# Side-chain swaps in an antibody Fv modelled against a Phenylobacterium Hpt domain-containing protein

The starting design was an antibody Fv, modelled against helices and loops of an Hpt domain-containing protein from Phenylobacterium.

Target: MDDALVEVRRQFRQRCSGDLRALRSAMREPRGIAATSFQTMVHRISGIAGTLGFPELGAAAVEVDRDFSRDAEISLAGLQRLEIALAEVAEPPGDLSAR

Starting design: VH: QVQLPESGPRLVKPSETLSLTCSVSGEINSSASSYWTWIRQHPGKGLEWIGNIRVNGNTNYSPSLKTRLTISIDTSKNQFYLRLNSATAADTAVYYCARLTFIYSRYRGYNRLYIVWGQGTTVTVSS VL: DIVMTQSPLSLPVTPGEPASISCRSSQSLLDDDGNNVLDWYLQKPGQSPQLLIYLASNRESGVPDRFSGSGSGTYFTLKISRVEAEDVGVYYCMQTLQFPFTFGQGTKVEIK

Predicted structure:
Amino acid sequence: MDDALVEVRRQFRQRCSGDLRALRSAMREPRGIAATSFQTMVHRISGIAGTLGFPELGAAAVEVDRDFSRDAEISLAGLQRLEIALAEVAEPPGDLSAR
Amino acid sequence: QVQLPESGPRLVKPSETLSLTCSVSGEINSSASSYWTWIRQHPGKGLEWIGNIRVNGNTNYSPSLKTRLTISIDTSKNQFYLRLNSATAADTAVYYCARLTFIYSRYRGYNRLYIVWGQGTTVTVSS
Amino acid sequence: DIVMTQSPLSLPVTPGEPASISCRSSQSLLDDDGNNVLDWYLQKPGQSPQLLIYLASNRESGVPDRFSGSGSGTYFTLKISRVEAEDVGVYYCMQTLQFPFTFGQGTKVEIK
Repeated sequence: MDDALVEVRRQFRQRCSGDLRALRSAMREPRGIAATSFQTMVHRISGIAGTLGFPELGAAAVEVDRDFSRDAEISLAGLQRLEIALAEVAEPPGDLSAR
Repeated sequence: QVQLPESGPRLVKPSETLSLTCSVSGEINSSASSYWTWIRQHPGKGLEWIGNIRVNGNTNYSPSLKTRLTISIDTSKNQFYLRLNSATAADTAVYYCARLTFIYSRYRGYNRLYIVWGQGTTVTVSS
Repeated sequence: DIVMTQSPLSLPVTPGEPASISCRSSQSLLDDDGNNVLDWYLQKPGQSPQLLIYLASNRESGVPDRFSGSGSGTYFTLKISRVEAEDVGVYYCMQTLQFPFTFGQGTKVEIK
């Protein structure tokens, strides 16, 4: 595997940890899932996750991103699927005791 | 469109539980962007947001009512509920259920909350 | 909590006169997208509140153009260019930027 591609995947997984926190925060806030920053996050994941080797995350993000393309309410099932997929991809905080 | 009739006893004795039901005329269980909400209006006074619930069970409560307040939802019946324990005369009000829905307009590049109000029901707390 | 303060609380008007209502918030109502998350409602006698203005300045569909909203951050104004008899009722500003959602005290507009 190309060392550059391995590093890109690692950085993506680290970013997914922040994305997961942002999704959970957006789900608690009154306007969070409609914010432009949240929509941009979802769109980015939908565009890259599959090609980086995370097809379920990519598919979940595509479904949510499609809701933003329609003048429709955002699916709860779609948001829950995205949360689960993010949690499976996200890299744990770098403070691991396994030394 | 969506209608939200409120129902429940209109007279409540002090110290008892105020209980109301909101019946939703549409499907309730599919929306992540809807906040199923209770708002009240005291006699001769203004509007007060009480709290809400989302279909996943998450609630937000007014801090002044939080210790006495329970909002619950039954998606199979398309209903959500208000329970306010230890009622006092200060709880006398018109109670509204409401659906607060976030609507995104990608075409216009902004987002807003849309509110559908119930008709309101008067609850009197008196001996 | 965001405190919403309306002024005046009572506003008698003669039909055909302009009216102006202010709303001040204890903290900024700007969201991350630059929207002012403040709505104006009218509650006519015996009715549920109805939306007039959303996001500080946008007129809801079906609302006459004599209603306008302005302001940003912490200070907002609703104007009625020429009050009509059907405009009587209590006007509320409301913020939905953060929980708990809060209303102004209301401004009772009535014909003098």

All structures and binding outcomes were computed rather than measured. Numbering runs sequentially along each chain, following no antibody scheme. Binder residues are marked VH or VL, and unmarked residues belong to the target.

CDR-H1 and CDR-H2 lay against Leu76, while CDR-H3 spanned Arg31, Gln39 and Phe68 and formed a salt bridge to Glu73 through VH Arg99. The VL loops met Pro30, Arg31 and Thr36. Each candidate was built on, and compared with, the best design so far, termed the incumbent.

(1) The first candidate combined VH Thr101 to Glu with VL Leu97 to Val. The threonine had rested on Glu73, and the leucine had grazed Pro30 and Arg31. Applied to this binder, the pair was predicted to be detrimental to binding. No reliable pose emerged. Repulsion between the new glutamate and Glu73 was plausible, although neither swap was tested alone.

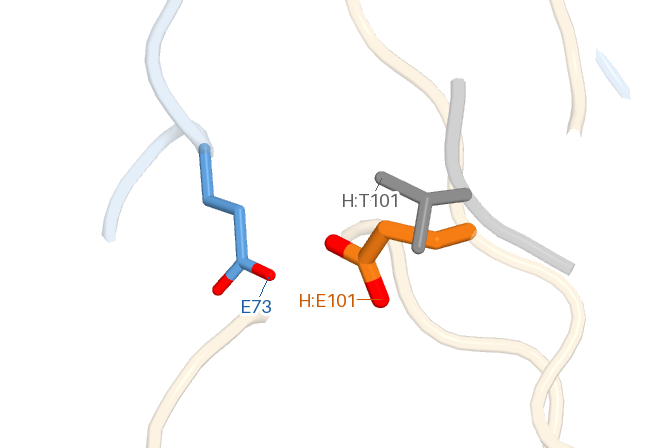
VH Thr101 to Glu beside Glu73, with the old side chain gray, the new one orange and the target blue. In every panel, a dashed line is a polar contact in that particular model; some don't hold up in repeat predictions, and the text doesn't count them.

(2) VH Ser30 to Phe and VH Ser33 to Asn replaced CDR-H1 serines that had brushed Ser75 and Leu76, and Glu73 and Ile74, respectively. With these swaps, recognition was expected to continue essentially unaltered. VH Phe30 made a backbone hydrogen bond with Leu76, and VH Asn33 bonded to the Ile74 backbone. VH Arg106 lost its packing against Phe68, perhaps offsetting these additions.

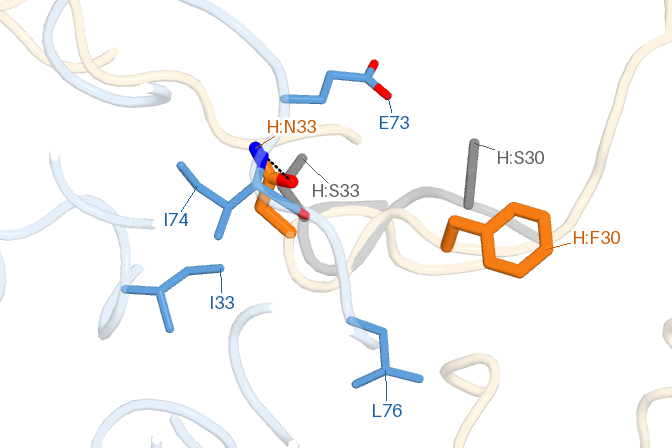
VH Ser30 to Phe and VH Ser33 to Asn, with Ile33, Glu73, Ile74 and Leu76.

(3) VH Arg106 to Gly accompanied VL Thr96 to Ile. The CDR-H3 arginine had lain against Phe68 and Ser69, and the threonine had skimmed Pro30 and Arg31. After the swaps, the binder showed a predicted loss in affinity relative to the incumbent. It could not be placed confidently, so no contacts explained the loss.

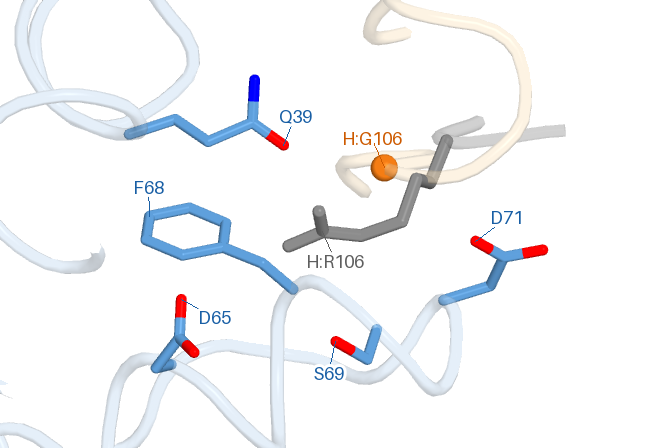
VH Arg106 to Gly, with Asp65, Phe68 and Ser69.

(4) VH Asn111 to Met altered a CDR-H3 residue that had touched Ala34 and bonded to Arg31 through its own backbone. In the model, this variant looked like a worse binder than the incumbent. Methionine packed against both residues, but the hydrogen bond disappeared, suggesting that nonpolar contact was a poor substitute beside a charged arginine.

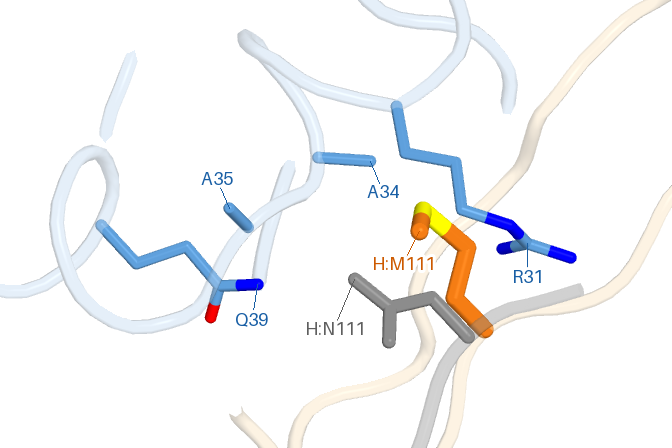
VH Asn111 to Met, with Arg31 and Ala34.

(5) VH Ser31 to Glu and VH Tyr104 to Arg replaced hydrogen-bond partners of Glu73 and Gln39, respectively. The pair left computed binding about unchanged. The glutamate made only glancing contacts, whereas the arginine kept a bond to Gln39 and leaned on Ala34, apparently taking over part of the tyrosine's role.

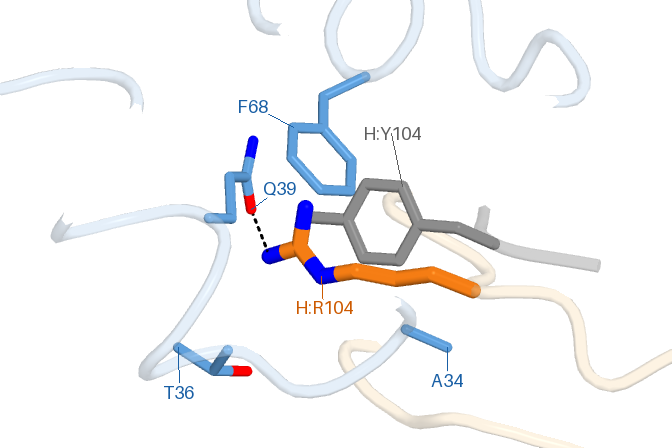
VH Tyr104 to Arg, with Ala34, Thr36, Gln39 and Phe68.

(6) VH Ala32 to Asn changed a CDR-H1 residue that had touched Leu76 and paired backbones with Ile74. With asparagine installed, the candidate was predicted to be a superior binder, and it became the incumbent. The new residue lay against Glu73. VH Ser31 exchanged its Glu73 bond for a backbone bond with Leu76, and VH Ser33 gained bonds to Glu73 and Ile74, so the benefit probably arose from a resettling of the loop.

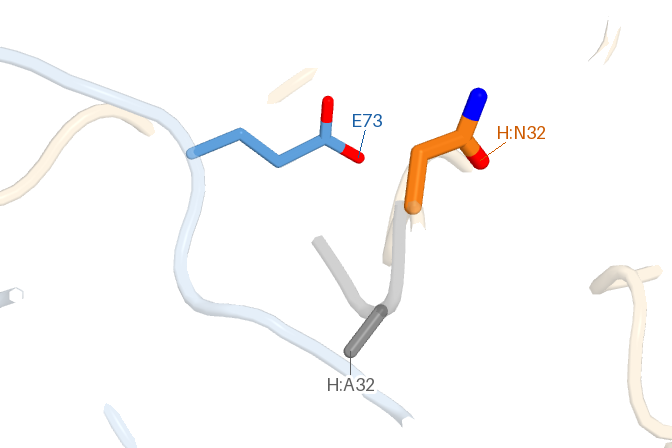
VH Ala32 to Asn beside Glu73, with the old binder laid onto the new pose.

(7) VH Val55 to Phe was paired with VH Arg106 to Asn. In the incumbent, the valine only grazed Leu76, while the arginine formed a salt bridge with Asp65 and engaged Gln39, Phe68 and Ser69. Together, the swaps were predicted to be detrimental to binding. Phenylalanine gained no firmer hold on Leu76, and asparagine kept only faint contacts. Loss of the arginine's reach and charge was a likely cause, though not an isolated one.

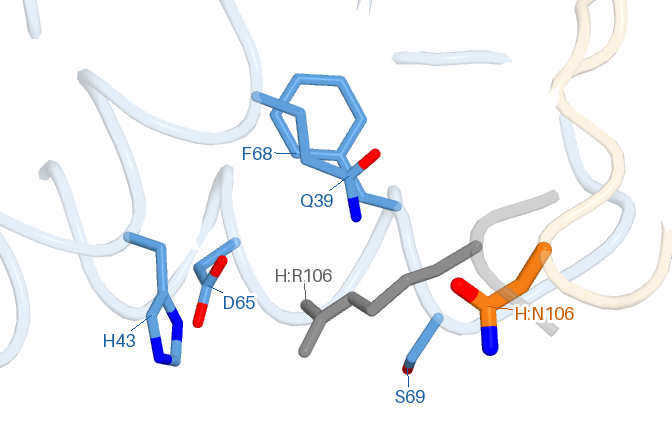
VH Arg106 to Asn, with Gln39, Asp65, Phe68 and Ser69.

(8) VH Ser33 to Asn returned, now with VL Val37 to Ala. The serine had bonded to Glu73 and the Ile74 backbone, and the valine had abutted Arg31. After both swaps, the binder showed a computed gain in affinity, and both were carried forward. Asparagine kept the Ile74 bond and reached Leu76, alanine still met Arg31, and VL Asp31 gained a salt bridge to that arginine. The smaller alanine may have made room for this pairing, although its contribution was not separated.

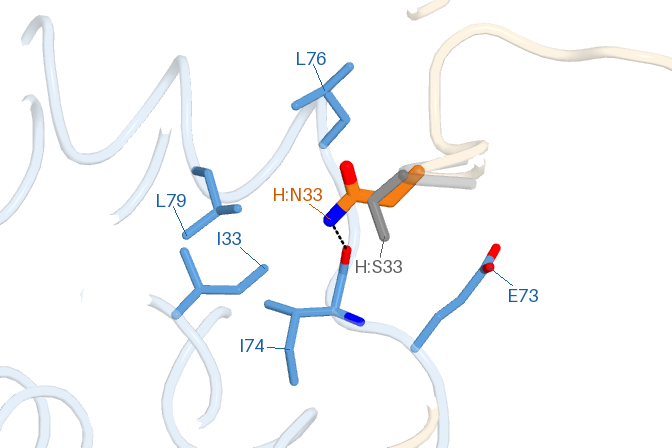
VH Ser33 to Asn, with Glu73, Ile74 and Leu76.

(9) VH Asn32 to Ser was combined with VH Arg54 to Gly. The asparagine by then sat only loosely against Glu73 and Leu76, and the CDR-H2 arginine bonded to the Met27 backbone. Recognition was expected to deteriorate sharply with these swaps. Serine bonded to Ile74 and touched Leu79, but glycine held no stable contact, and VH Asn33 and VH Asn56 lost their packing on Leu76. Removal of a CDR-H2 anchor may have outweighed the serine's contacts.

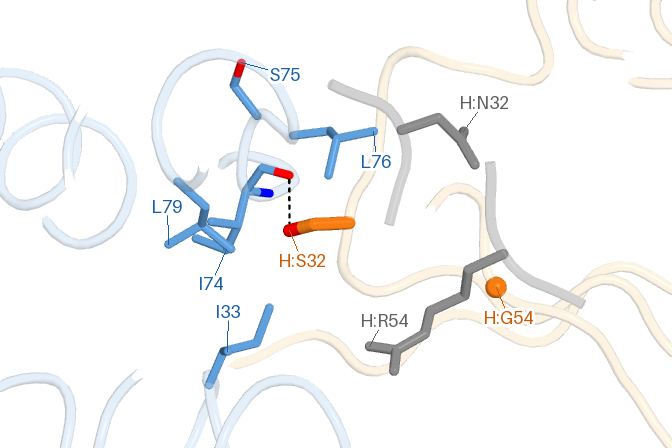
VH Asn32 to Ser and VH Arg54 to Gly near Ile74, Leu76 and Leu79, with the old binder laid onto the new pose.

(10) VH Ser30 to Gly accompanied VH Asn33 to Tyr. The serine had brushed Leu76 and Ala77, and the asparagine had engaged Ile74 and Leu76. The modelled variant looked like a worse binder than the incumbent. Yet glycine paired backbones with Ala77, and tyrosine bonded to the Met27 backbone while packing among Ile33, Ile74, Leu76 and Leu79. These richer contacts did not explain the result.

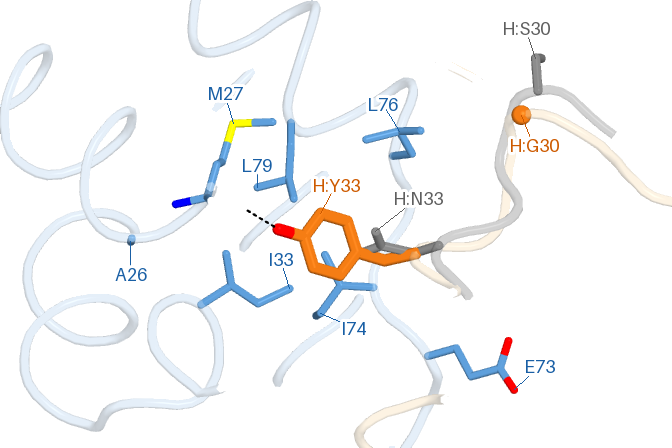
VH Asn33 to Tyr and VH Ser30 to Gly, with Met27, Ile33, Ile74, Leu76 and Leu79.

(11) VL Ala37 to Tyr and VL Phe101 to Glu replaced residues resting on Arg31 and Pro30, respectively. The pair greatly weakened predicted binding, and no dependable pose was obtained. Tyrosine might have crowded Arg31, and glutamate would offer the nonpolar proline ring a poorer surface than phenylalanine.

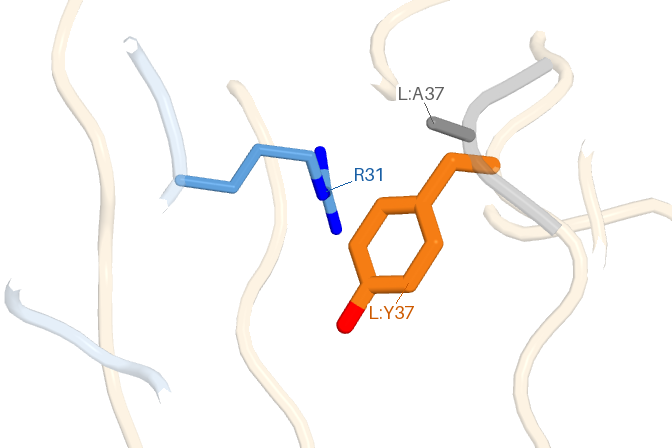
VL Ala37 to Tyr beside Arg31, with the variant laid onto the earlier design's pose.

(12) VH Asn56 to Lys was joined by VL Leu97 to Tyr. The asparagine had lain against Leu76, and the leucine at the fringe of Pro30 and Arg31. With both installed, the candidate was predicted to be a markedly inferior binder. Its placement was uncertain, leaving open whether added charge or bulk was responsible.

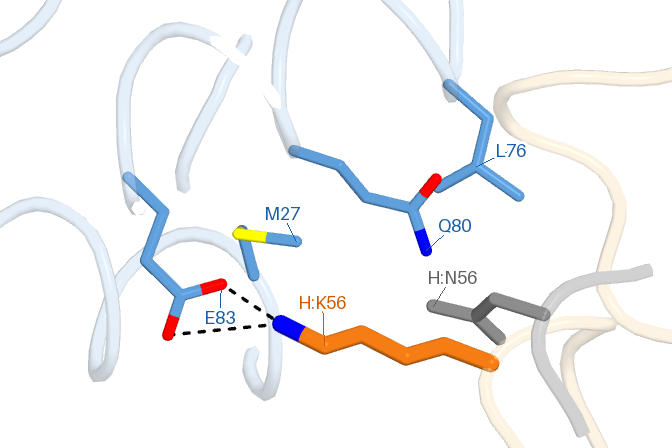
VH Asn56 to Lys, with Met27, Leu76, Gln80 and Glu83.

(13) VH Asn32 to Met was combined with VL Phe99 to Trp. The asparagine had lightly touched Glu73 and Leu76, and the phenylalanine had rested on Pro30. Applied to the incumbent, the swaps were predicted to be beneficial for binding, and both were retained. Methionine settled against Met27, Leu76 and Leu79 and paired backbones with Ile74. Tryptophan kept the Pro30 contact and bonded to the Arg28 backbone. Either hydrophobic burial of the methionine or the indole's hydrogen-bond donor could have helped.

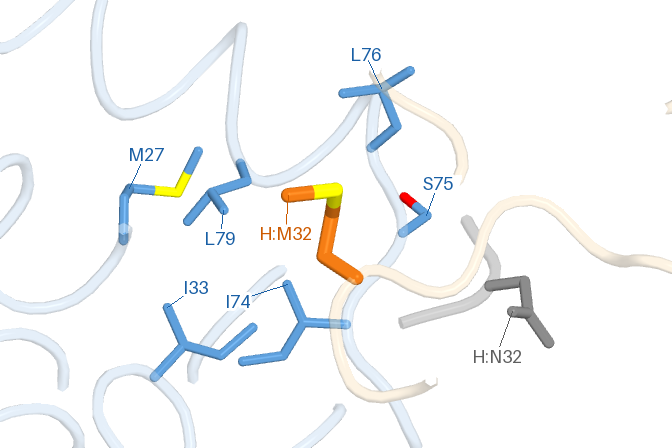
VH Asn32 to Met near Met27, Ile74, Leu76 and Leu79, with the old binder laid onto the new pose.

(14) VH Ser34 to Asp replaced a CDR-H1 residue that was hydrogen-bonded to Glu73. Recognition was expected to deteriorate severely with this swap. Aspartate placed a like charge beside Glu73, while VH Met32 lost its packing on Met27 and VH Tyr35 its hold on Pro30. Repulsion probably disturbed the surrounding loop.

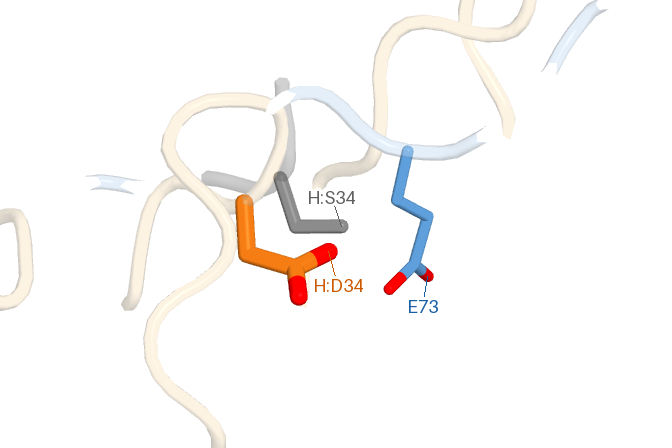
VH Ser34 to Asp beside Glu73.

(15) VH Ser105 to Asp changed a CDR-H3 hydrogen-bond partner of Asp71. After the swap, the binder showed a modelled loss in affinity relative to the incumbent. Aspartate found no lasting contact, and several CDR-H1 contacts with Glu73 lapsed. A carboxylate presumably could not replace a hydroxyl donor facing another acid.

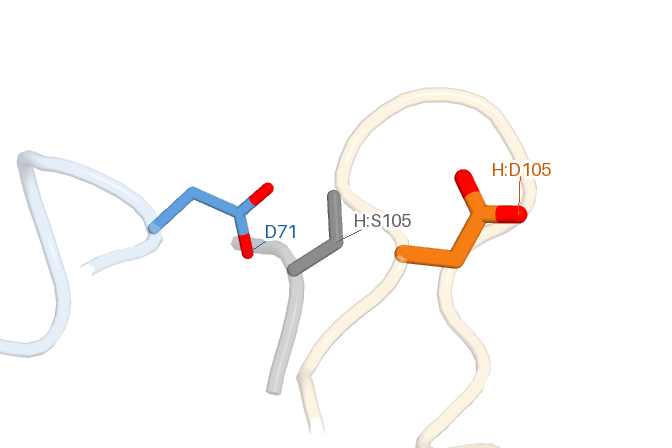
VH Ser105 to Asp beside Asp71.

(16) VH Arg106 to Asp reversed the charge of a residue that had paired with Asp65 and contacted Phe68, Ser69 and Asp71. By prediction, the variant looked like a worse binder than the incumbent. Aspartate made no persistent contact, and CDR-H1 again lost contacts with Glu73. Read with the glycine and asparagine candidates, this suggested a need for length and positive charge here.

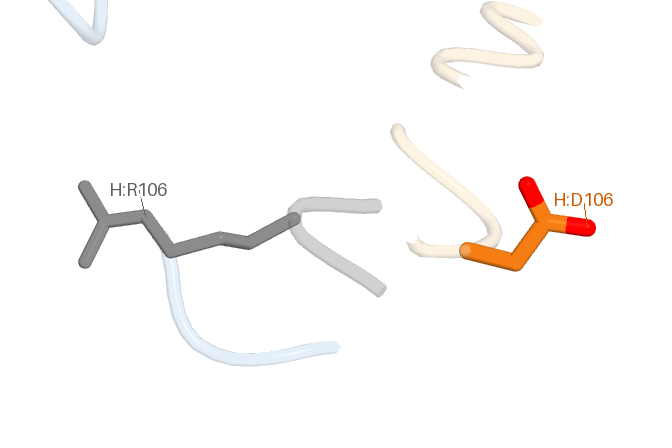
VH Arg106 to Asp, with the old binder laid onto the new pose and no target residue near enough to draw.

The best design overall was candidate 13, predicted to bind far better than the starting design through a confidently modelled interface. It carried VH Ala32 to Met, VH Ser33 to Asn, VL Val37 to Ala and VL Phe99 to Trp.

Final design: VH: QVQLPESGPRLVKPSETLSLTCSVSGEINSSMNSYWTWIRQHPGKGLEWIGNIRVNGNTNYSPSLKTRLTISIDTSKNQFYLRLNSATAADTAVYYCARLTFIYSRYRGYNRLYIVWGQGTTVTVSS VL: DIVMTQSPLSLPVTPGEPASISCRSSQSLLDDDGNNALDWYLQKPGQSPQLLIYLASNRESGVPDRFSGSGSGTYFTLKISRVEAEDVGVYYCMQTLQWPFTFGQGTKVEIK

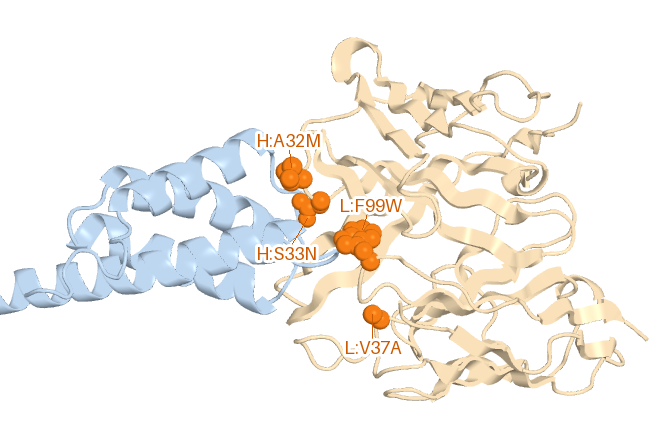
The whole final complex, with the target pale blue, the binder pale orange and side chains differing from the start as orange spheres.

The predictions favored a binder matched to three surfaces. The acidic residues Asp65, Asp71 and Glu73 were best met by cations and hydrogen-bond donors, namely VH Arg106, VH Arg99, VH Ser105 and VH Ser34. The hydrophobic patch of Met27, Leu76 and Leu79 suited a flexible nonpolar residue such as VH Met32, with VH Asn33 and VH Arg54 bonding to nearby target backbone. Around Pro30 and Arg31, the favored arrangement combined aromatic VL Trp99 and VL Phe101, small VL Ala37, acidic VL Asp31 and polar VH Asn111. Several of these preferences rested on paired swaps or on contacts alone. The predictions most clearly disfavored carboxylates facing the acidic surface, and they also went against candidates that shortened VH Arg54 or VH Arg106 or placed tyrosine at VH position 33 or VL positions 37 and 97.